The target was a DUF669 domain-containing protein from a Candidatus Pacearchaeota archaeon.

Target sequence: MAEELSSIVEFSVNLKDQEPPEPLPAGKYTGVIRNAEVRESQRGTMYCAVSFHIGADQYPADYKDGSDDGTTIIYRRVGLEDNPQARYGTKRFMEAIGTPLAKKFDVSEWVGLEAALEVGHDTFEGVTRAVVDRVHPA

Starting nanobody, numbered sequentially along the chain: QVQLQESGGGLVQAGGSLRLSCAASGSFSILRYLGWYRQAPGKQRELVAVINGDFPLAADSVKGRFTISRDNAKNTVYLQMDSLRPEDTAVYYCNARLRRGSPEKYWGQGTQVTVSS

Computed backbone of the complex, before any changes:
């Protein structure tokens, strides 16, 4: 036993009694970009997939289901197509996260930048998730 | 103006550990954003870790193995690299930004890390 982990696992709660944890409550938070990746949709549209991290120190006092490591929230997309509407959306996002505006930029440099987030909920097939509704300068 | 100097690179066997240091000189009481990037031969530079104020983030490829930290009294940022693998072989660069919205980015000259199998 001293040199090997047991294959037997015992939880403090019966698994049949385990409910889904509550998502981060809707509200306003400061988020830090944890990941930013250029991706291509099935239709060939280019976008940046951005996820934010919200520290556990910002949890409302009555929120008990959150991880001690904080919560990662995915901002769905920042459009990267080279047209006026997508460029304006990208401009607004870059202003919100506090990065200099430039014709050429590297989305990996967005990691670590903070923004003010309006967090809401989205429910799909019975699963409720916290989502980023709006992004503002911090 | 900020000048960055990396140190602590070298040759290490797989599974080993190494601690990189980056000493900052100049006026940097406003260096909120510090980070480490790396570039392997024939590859693009990639993010390894950043620290925003006191909040560290590591890239997924090194999460759980590498830890970024800072010591403001010594004006130094560190990268503790544990459980090193041959694919971690690269030149490691320290990076700094003054503050939110600033176009100015500062880079060190880099330090070579070579991980042998």

All structures and changes in binding described here were predicted, not measured.

## Variant 1: CDR2 and CDR3

Of the starting template and a variant carrying p.Phe55Leu, p.Leu57Tyr, p.Arg100Lys and p.Pro103Ser, the better predicted binder was the template. In its CDR2, Phe55 rested against target Val32 and His53, and Leu57 against target Arg34. In CDR3, Arg100 hydrogen-bonded to the target backbone and Pro103 met target Pro100. The variant could not be placed reliably, and no single change could be blamed.

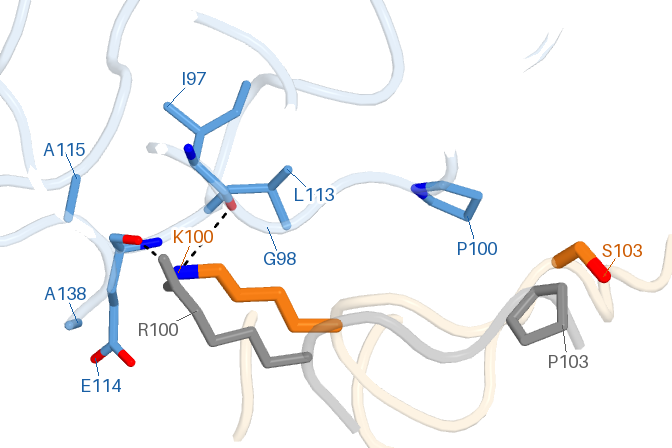
Changes p.Arg100Lys and p.Pro103Ser, old side chains gray and new orange, with target residues including Gly98, Pro100 and Glu114 in blue. Each close-up shows one of several predicted models, with close polar atoms joined by dashes; the text goes by what most predictions agree on, which may be fewer bonds.

## Variant 2: position 57

Compared with the template, p.Leu57Thr was predicted to reduce affinity. Threonine is shorter and more polar than leucine, so it may have covered target Arg34 less well, although no dependable model of the complex emerged to show this.

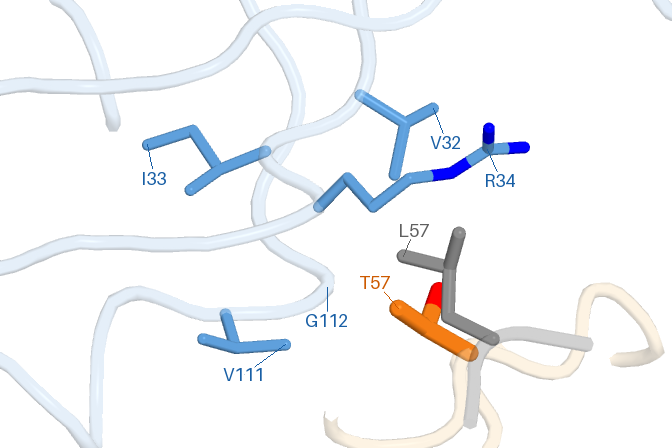
Change p.Leu57Thr near target Arg34 and Val111.

## Variant 3: all three CDRs

Together, p.Arg32Trp, p.Phe55His and p.Gly101Arg left predicted affinity far lower. The template's Arg32 formed a salt bridge with target Glu114, and its Gly101 shared a backbone hydrogen bond with target Gly98. Lost charge, a more polar ring at 55 or crowding at 101 might each have mattered, but the variant's placement was uncertain.

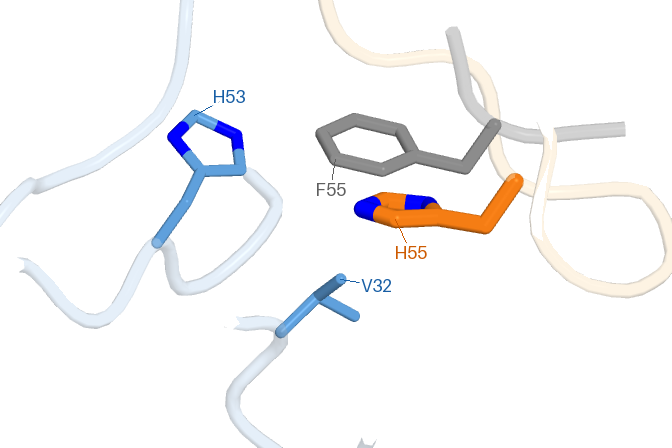
Change p.Phe55His beside target Val32 and His53.

## Variant 4: position 33

With p.Tyr33Arg in CDR1, the binder was predicted to underperform the template. The tyrosine had lain against target Leu113 and hydrogen-bonded to target Glu114. Arginine might seem suited to a nearby glutamate, yet here it yielded no well-defined complex.

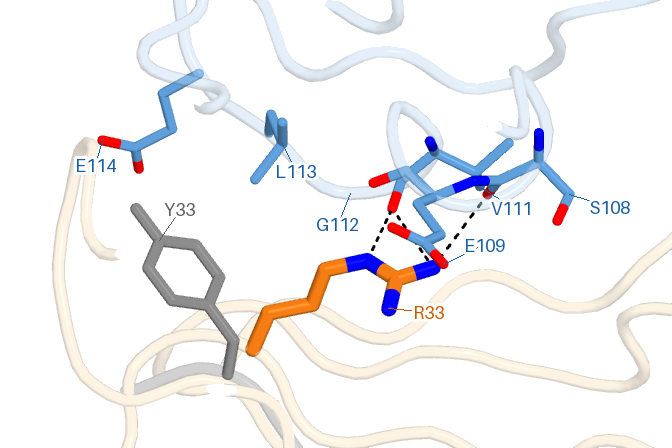
Change p.Tyr33Arg near target Glu109, Leu113 and Glu114.

## Variant 5: positions 32, 33 and 97

Between the template and the variant with p.Arg32His, p.Tyr33Arg and p.Arg97His, the prediction favored the template. Binder Arg32 and Arg97 had formed salt bridges with target Glu114 and Glu109, respectively. Histidine, mostly uncharged at neutral pH, probably replaced them poorly, though the new contacts could not be established.

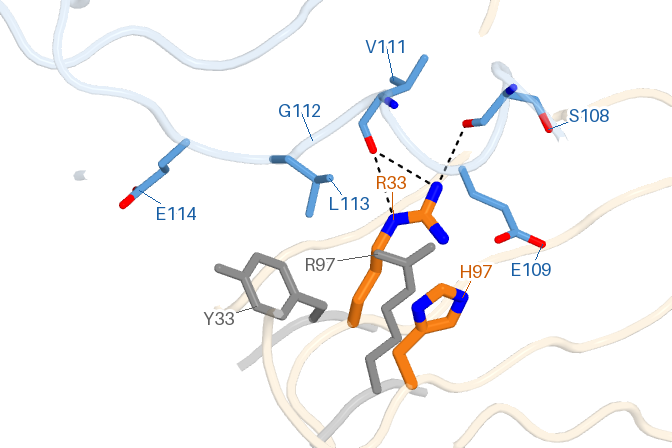
Changes p.Tyr33Arg and p.Arg97His near target Glu109 and Leu113.

## Variant 6: positions 32, 33 and 105

The combination of p.Arg32Tyr, p.Tyr33Arg and p.Lys105Ser was predicted to enhance affinity greatly, and it became the template. Binder Tyr32 gave up arginine's salt bridge but settled against target Leu113 and Glu114, hydrogen-bonding to the latter's backbone. Binder Arg33 lay along target Glu109 and Leu113 and bonded to the backbone of target Ser108 and Val111, a role suited to a long side chain rich in hydrogen-bond donors. Framework Tyr37 gained a bond to target Ser108.

In exchange, binder position 105 lost its salt bridge with target Glu109, and binder Asn52 and Arg97 lost hydrogen bonds. Since p.Tyr33Arg had been unfavorable alone, its value apparently depended on the accompanying changes, perhaps on having an aromatic neighbor.

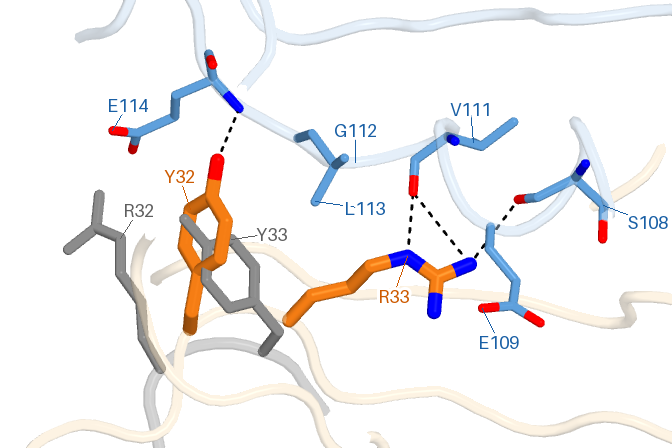
Changes p.Tyr33Arg and p.Arg32Tyr with target Ser108, Val111, Leu113 and Glu114.

## Variant 7: position 56

In CDR2, p.Pro56Ile left predicted affinity higher and was carried forward. Neither residue made lasting contact with the target. However, binder Asn52 regained its hydrogen bond to target Glu114, and binder Phe55 extended its packing to target Arg34 and Gly112. Removing proline's backbone constraint may have let the loop fit more closely.

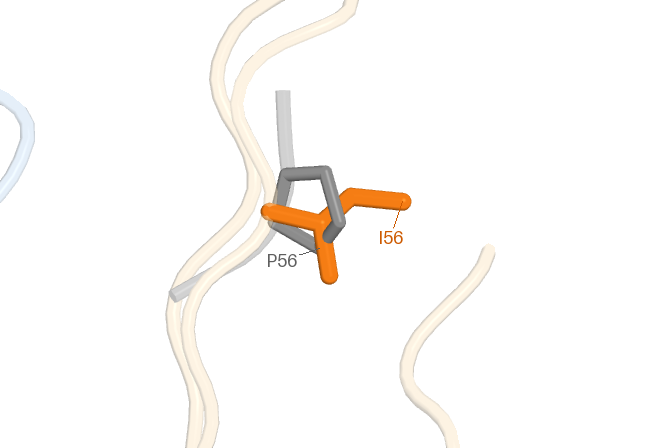
Change p.Pro56Ile, with no target residue close enough to draw.

## Variant 8: positions 32, 57 and 101

With p.Tyr32Val, p.Leu57His and p.Gly101Pro in place, the binder fell far short of the template in predicted binding. Binder Val32 lost tyrosine's hold on target Leu113 and Glu114, plausibly for lack of reach. Binder position 57 also shifted from target Arg34 to Val111, and position 101 lost a glancing contact with target Gly98, so the cause may have been shared.

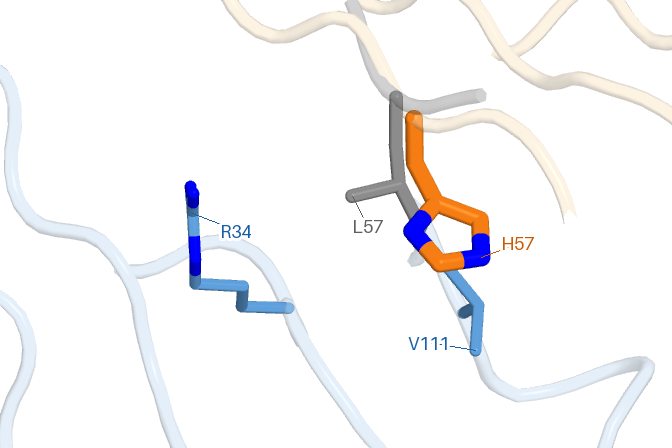
Change p.Leu57His near target Arg34 and Val111.

## Variant 9: positions 28, 57 and 97

Of the template and the variant with p.Phe28Thr, p.Leu57Asn and p.Arg97Lys, neither was the clearly better predicted binder, so the template stayed. Binder Asn57 still met target Arg34 and added a bond to its backbone. Binder Lys97 stayed against target Leu113 but lost a bond to the target's Gly98 backbone, while binder position 28 remained out of contact. Gains and losses may have canceled.

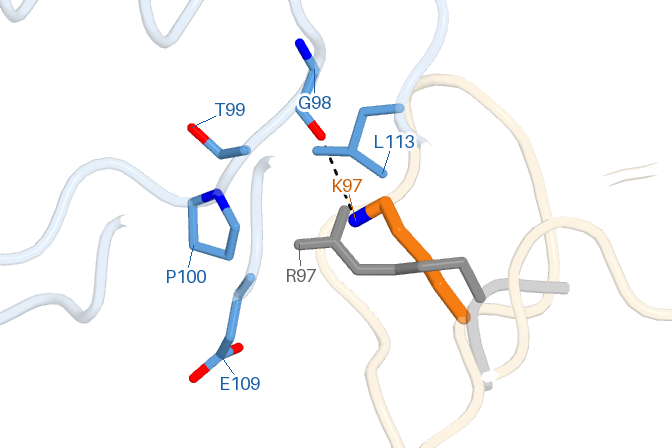
Change p.Arg97Lys near target Gly98, Glu109 and Leu113.

## Variant 10: positions 32, 33 and 102

Relative to the template, p.Tyr32Phe, p.Arg33His and p.Ser102Ala were predicted to reduce affinity sharply. Binder Phe32, lacking the hydroxyl, still touched target Glu114 but lost the backbone bond and the packing against target Leu113. Binder His33 kept arginine's contacts, whereas Ala102 no longer brushed target Gly98. The bond from binder Asn52 to target Glu114 also disappeared. The missing hydroxyl was a plausible cause, though not an isolated one.

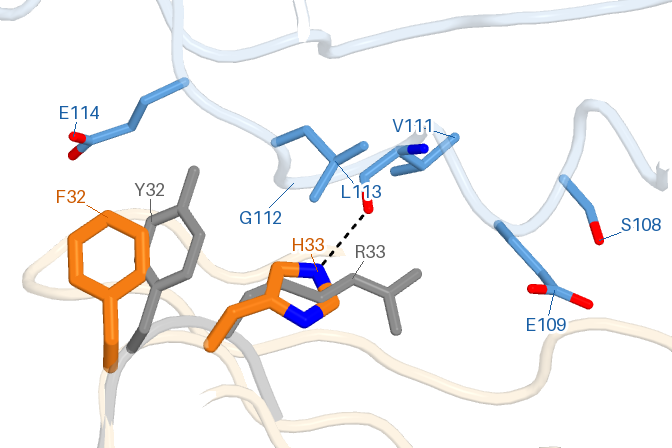
Changes p.Arg33His and p.Tyr32Phe with target Val111, Leu113 and Glu114.

## Variant 11: CDR1 and CDR2

Jointly, p.Phe28Thr, p.Ser29Gly, p.Leu57Thr and p.Ala58Tyr left predicted affinity higher, and all entered the template. Binder positions 28, 29 and 58 had no stable target contact before or after, and Thr57, unfavorable alone earlier, only grazed target Arg34 and Val111. Binder Arg100 gained contact with target Ala138 as binder Pro103 left target Pro100. These contacts did not explain the gain.

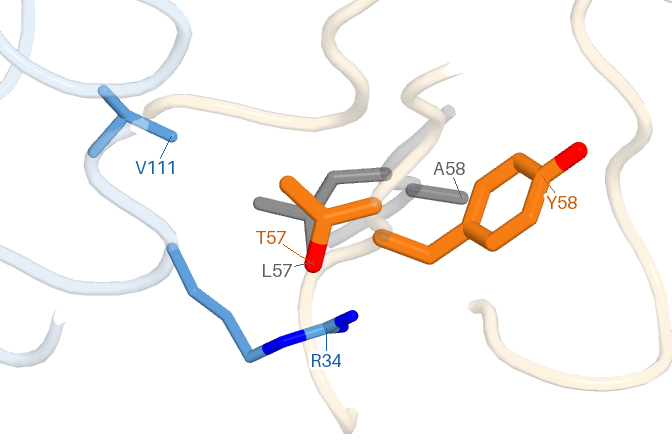
Changes p.Leu57Thr and p.Ala58Tyr near target Arg34 and Val111.

## Variant 12: positions 32, 33 and 101

Carrying p.Tyr32Leu, p.Arg33Met and p.Gly101Asp, the binder was predicted to underperform the template by a wide margin. Its Leu32 and Asp101 made no lasting contact. Its Met33 still rested on target Gly112 and Leu113, but methionine's side chain could not donate arginine's hydrogen bonds to the backbone of target Ser108 and Val111.

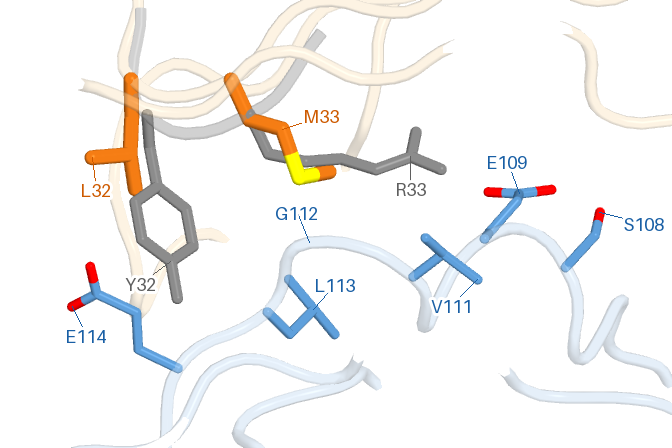
Changes p.Arg33Met and p.Tyr32Leu with target Ser108, Val111 and Leu113.

## Variant 13: position 32

Of the template and the p.Tyr32Leu variant, the template was by far the better predicted binder. Packing against target Leu113 and Glu114 vanished along with the backbone hydrogen bond, and a new contact between binder Trp107 and target Glu109 did not compensate. This isolated change suggested that hydrophobicity alone could not replace tyrosine's ring and hydroxyl.

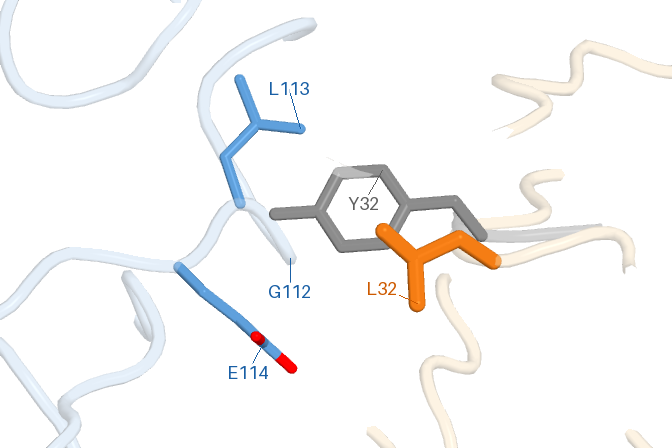
Change p.Tyr32Leu beside target Gly112, Leu113 and Glu114.

## Variant 14: positions 32, 50, 52 and 100

Against the template, p.Tyr32Phe, p.Val50Trp, p.Asn52Asp and p.Arg100Lys were predicted to reduce affinity greatly. Without a trustworthy complex, explanations remained tentative. Tryptophan may have been too bulky where valine had met target Val111, and aspartate may have repelled target Glu114, previously the partner of binder Tyr32, Asn52 and Arg100.

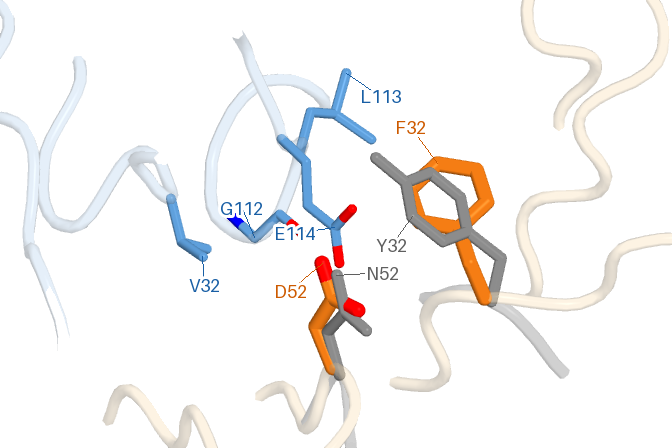
Changes p.Tyr32Phe and p.Asn52Asp, laid onto the template's pose, near target Gly112, Leu113 and Glu114.

## Variant 15: positions 32, 55 and 57

The changes p.Tyr32Leu, p.Phe55Ile and p.Thr57Val left predicted affinity much lower. Binder Leu32 again lost contact, which alone could have accounted for the drop. Binder Ile55 kept target Val32 and reached Glu114 but no longer covered target Arg34, His53 or Gly112, while binder Val57 leaned on target Val111.

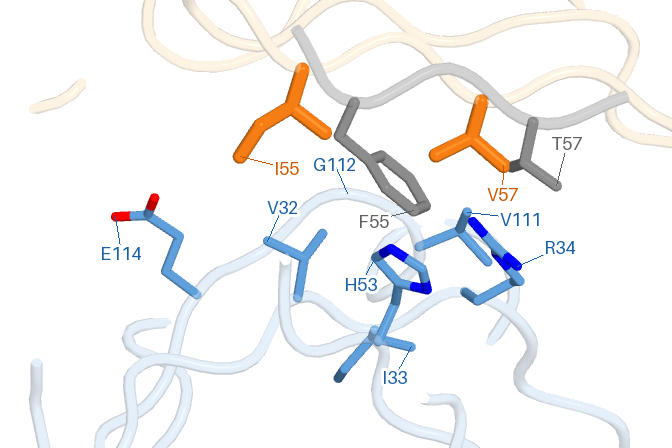
Changes p.Phe55Ile and p.Thr57Val with target Val32, Arg34, His53 and Val111.

## Variant 16: positions 50, 55, 100 and 105

With p.Val50Tyr, p.Phe55Leu, p.Arg100His and p.Ser105Asn, the binder was predicted to trail far behind the template. No reliable binding geometry emerged. Possible costs included crowding at target Val111, loss of the ring against target His53, and disruption of binder Arg100's salt bridge with target Glu114 or binder Ser105's hydrogen bond to target Glu109.

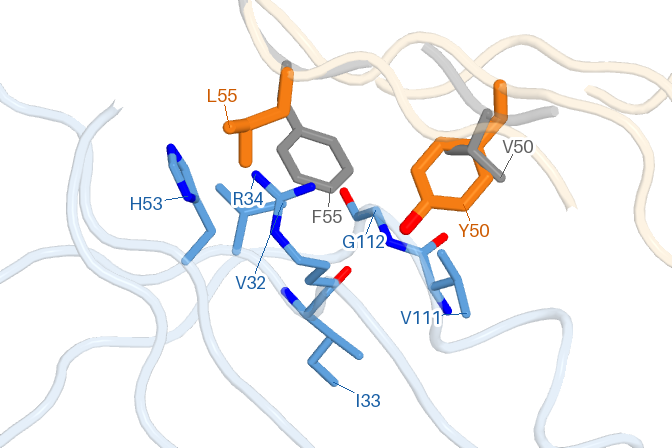
Changes p.Phe55Leu and p.Val50Tyr, laid onto the template's pose, near target Val32, His53 and Val111.

## What the predictions favored

The best design was variant 11, with a confidently modelled interface and far better predicted binding than the start. It carried p.Phe28Thr, p.Ser29Gly, p.Arg32Tyr, p.Tyr33Arg, p.Pro56Ile, p.Leu57Thr, p.Ala58Tyr and p.Lys105Ser.

Final sequence: QVQLQESGGGLVQAGGSLRLSCAASGSTGILYRLGWYRQAPGKQRELVAVINGDFITYADSVKGRFTISRDNAKNTVYLQMDSLRPEDTAVYYCNARLRRGSPESYWGQGTQVTVSS

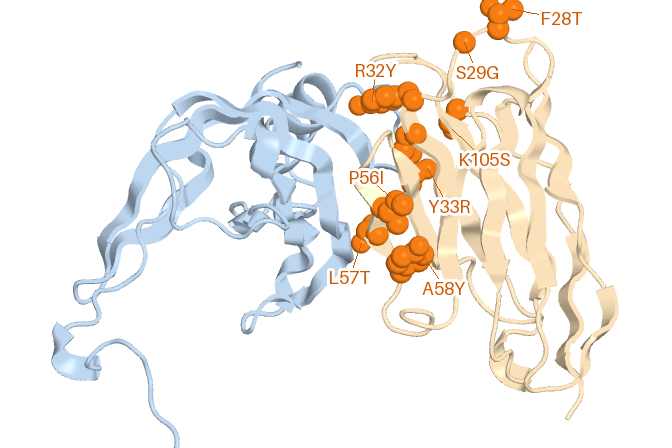
The final complex, target pale blue and binder pale orange, with side chains that differ from the start as orange spheres.

The predictions favored a binder that engaged both backbone and side chains along target Ser108 to Glu114. The clearest preference was for tyrosine at binder position 32, providing packing and a hydrogen bond, accompanied by a long donor, arginine, at 33. Binder Asn52 and Arg100 supplied polar and positive partners for target Glu114, binder Leu47 and Val50 gave aliphatic cover to target Val111, and the aromatic binder Phe55 spanned target Val32, Arg34, His53 and Gly112. Framework Tyr37 and Arg45 bonded to target Ser108 and Asp106, respectively, and isoleucine was preferred to proline at binder position 56.

The firmest thing to avoid was leucine in place of binder Tyr32. Every variant that replaced binder Phe55, Arg100 or Gly101, enlarged Val50 or made position 52 acidic also fared worse, although those changes were only tested in combination.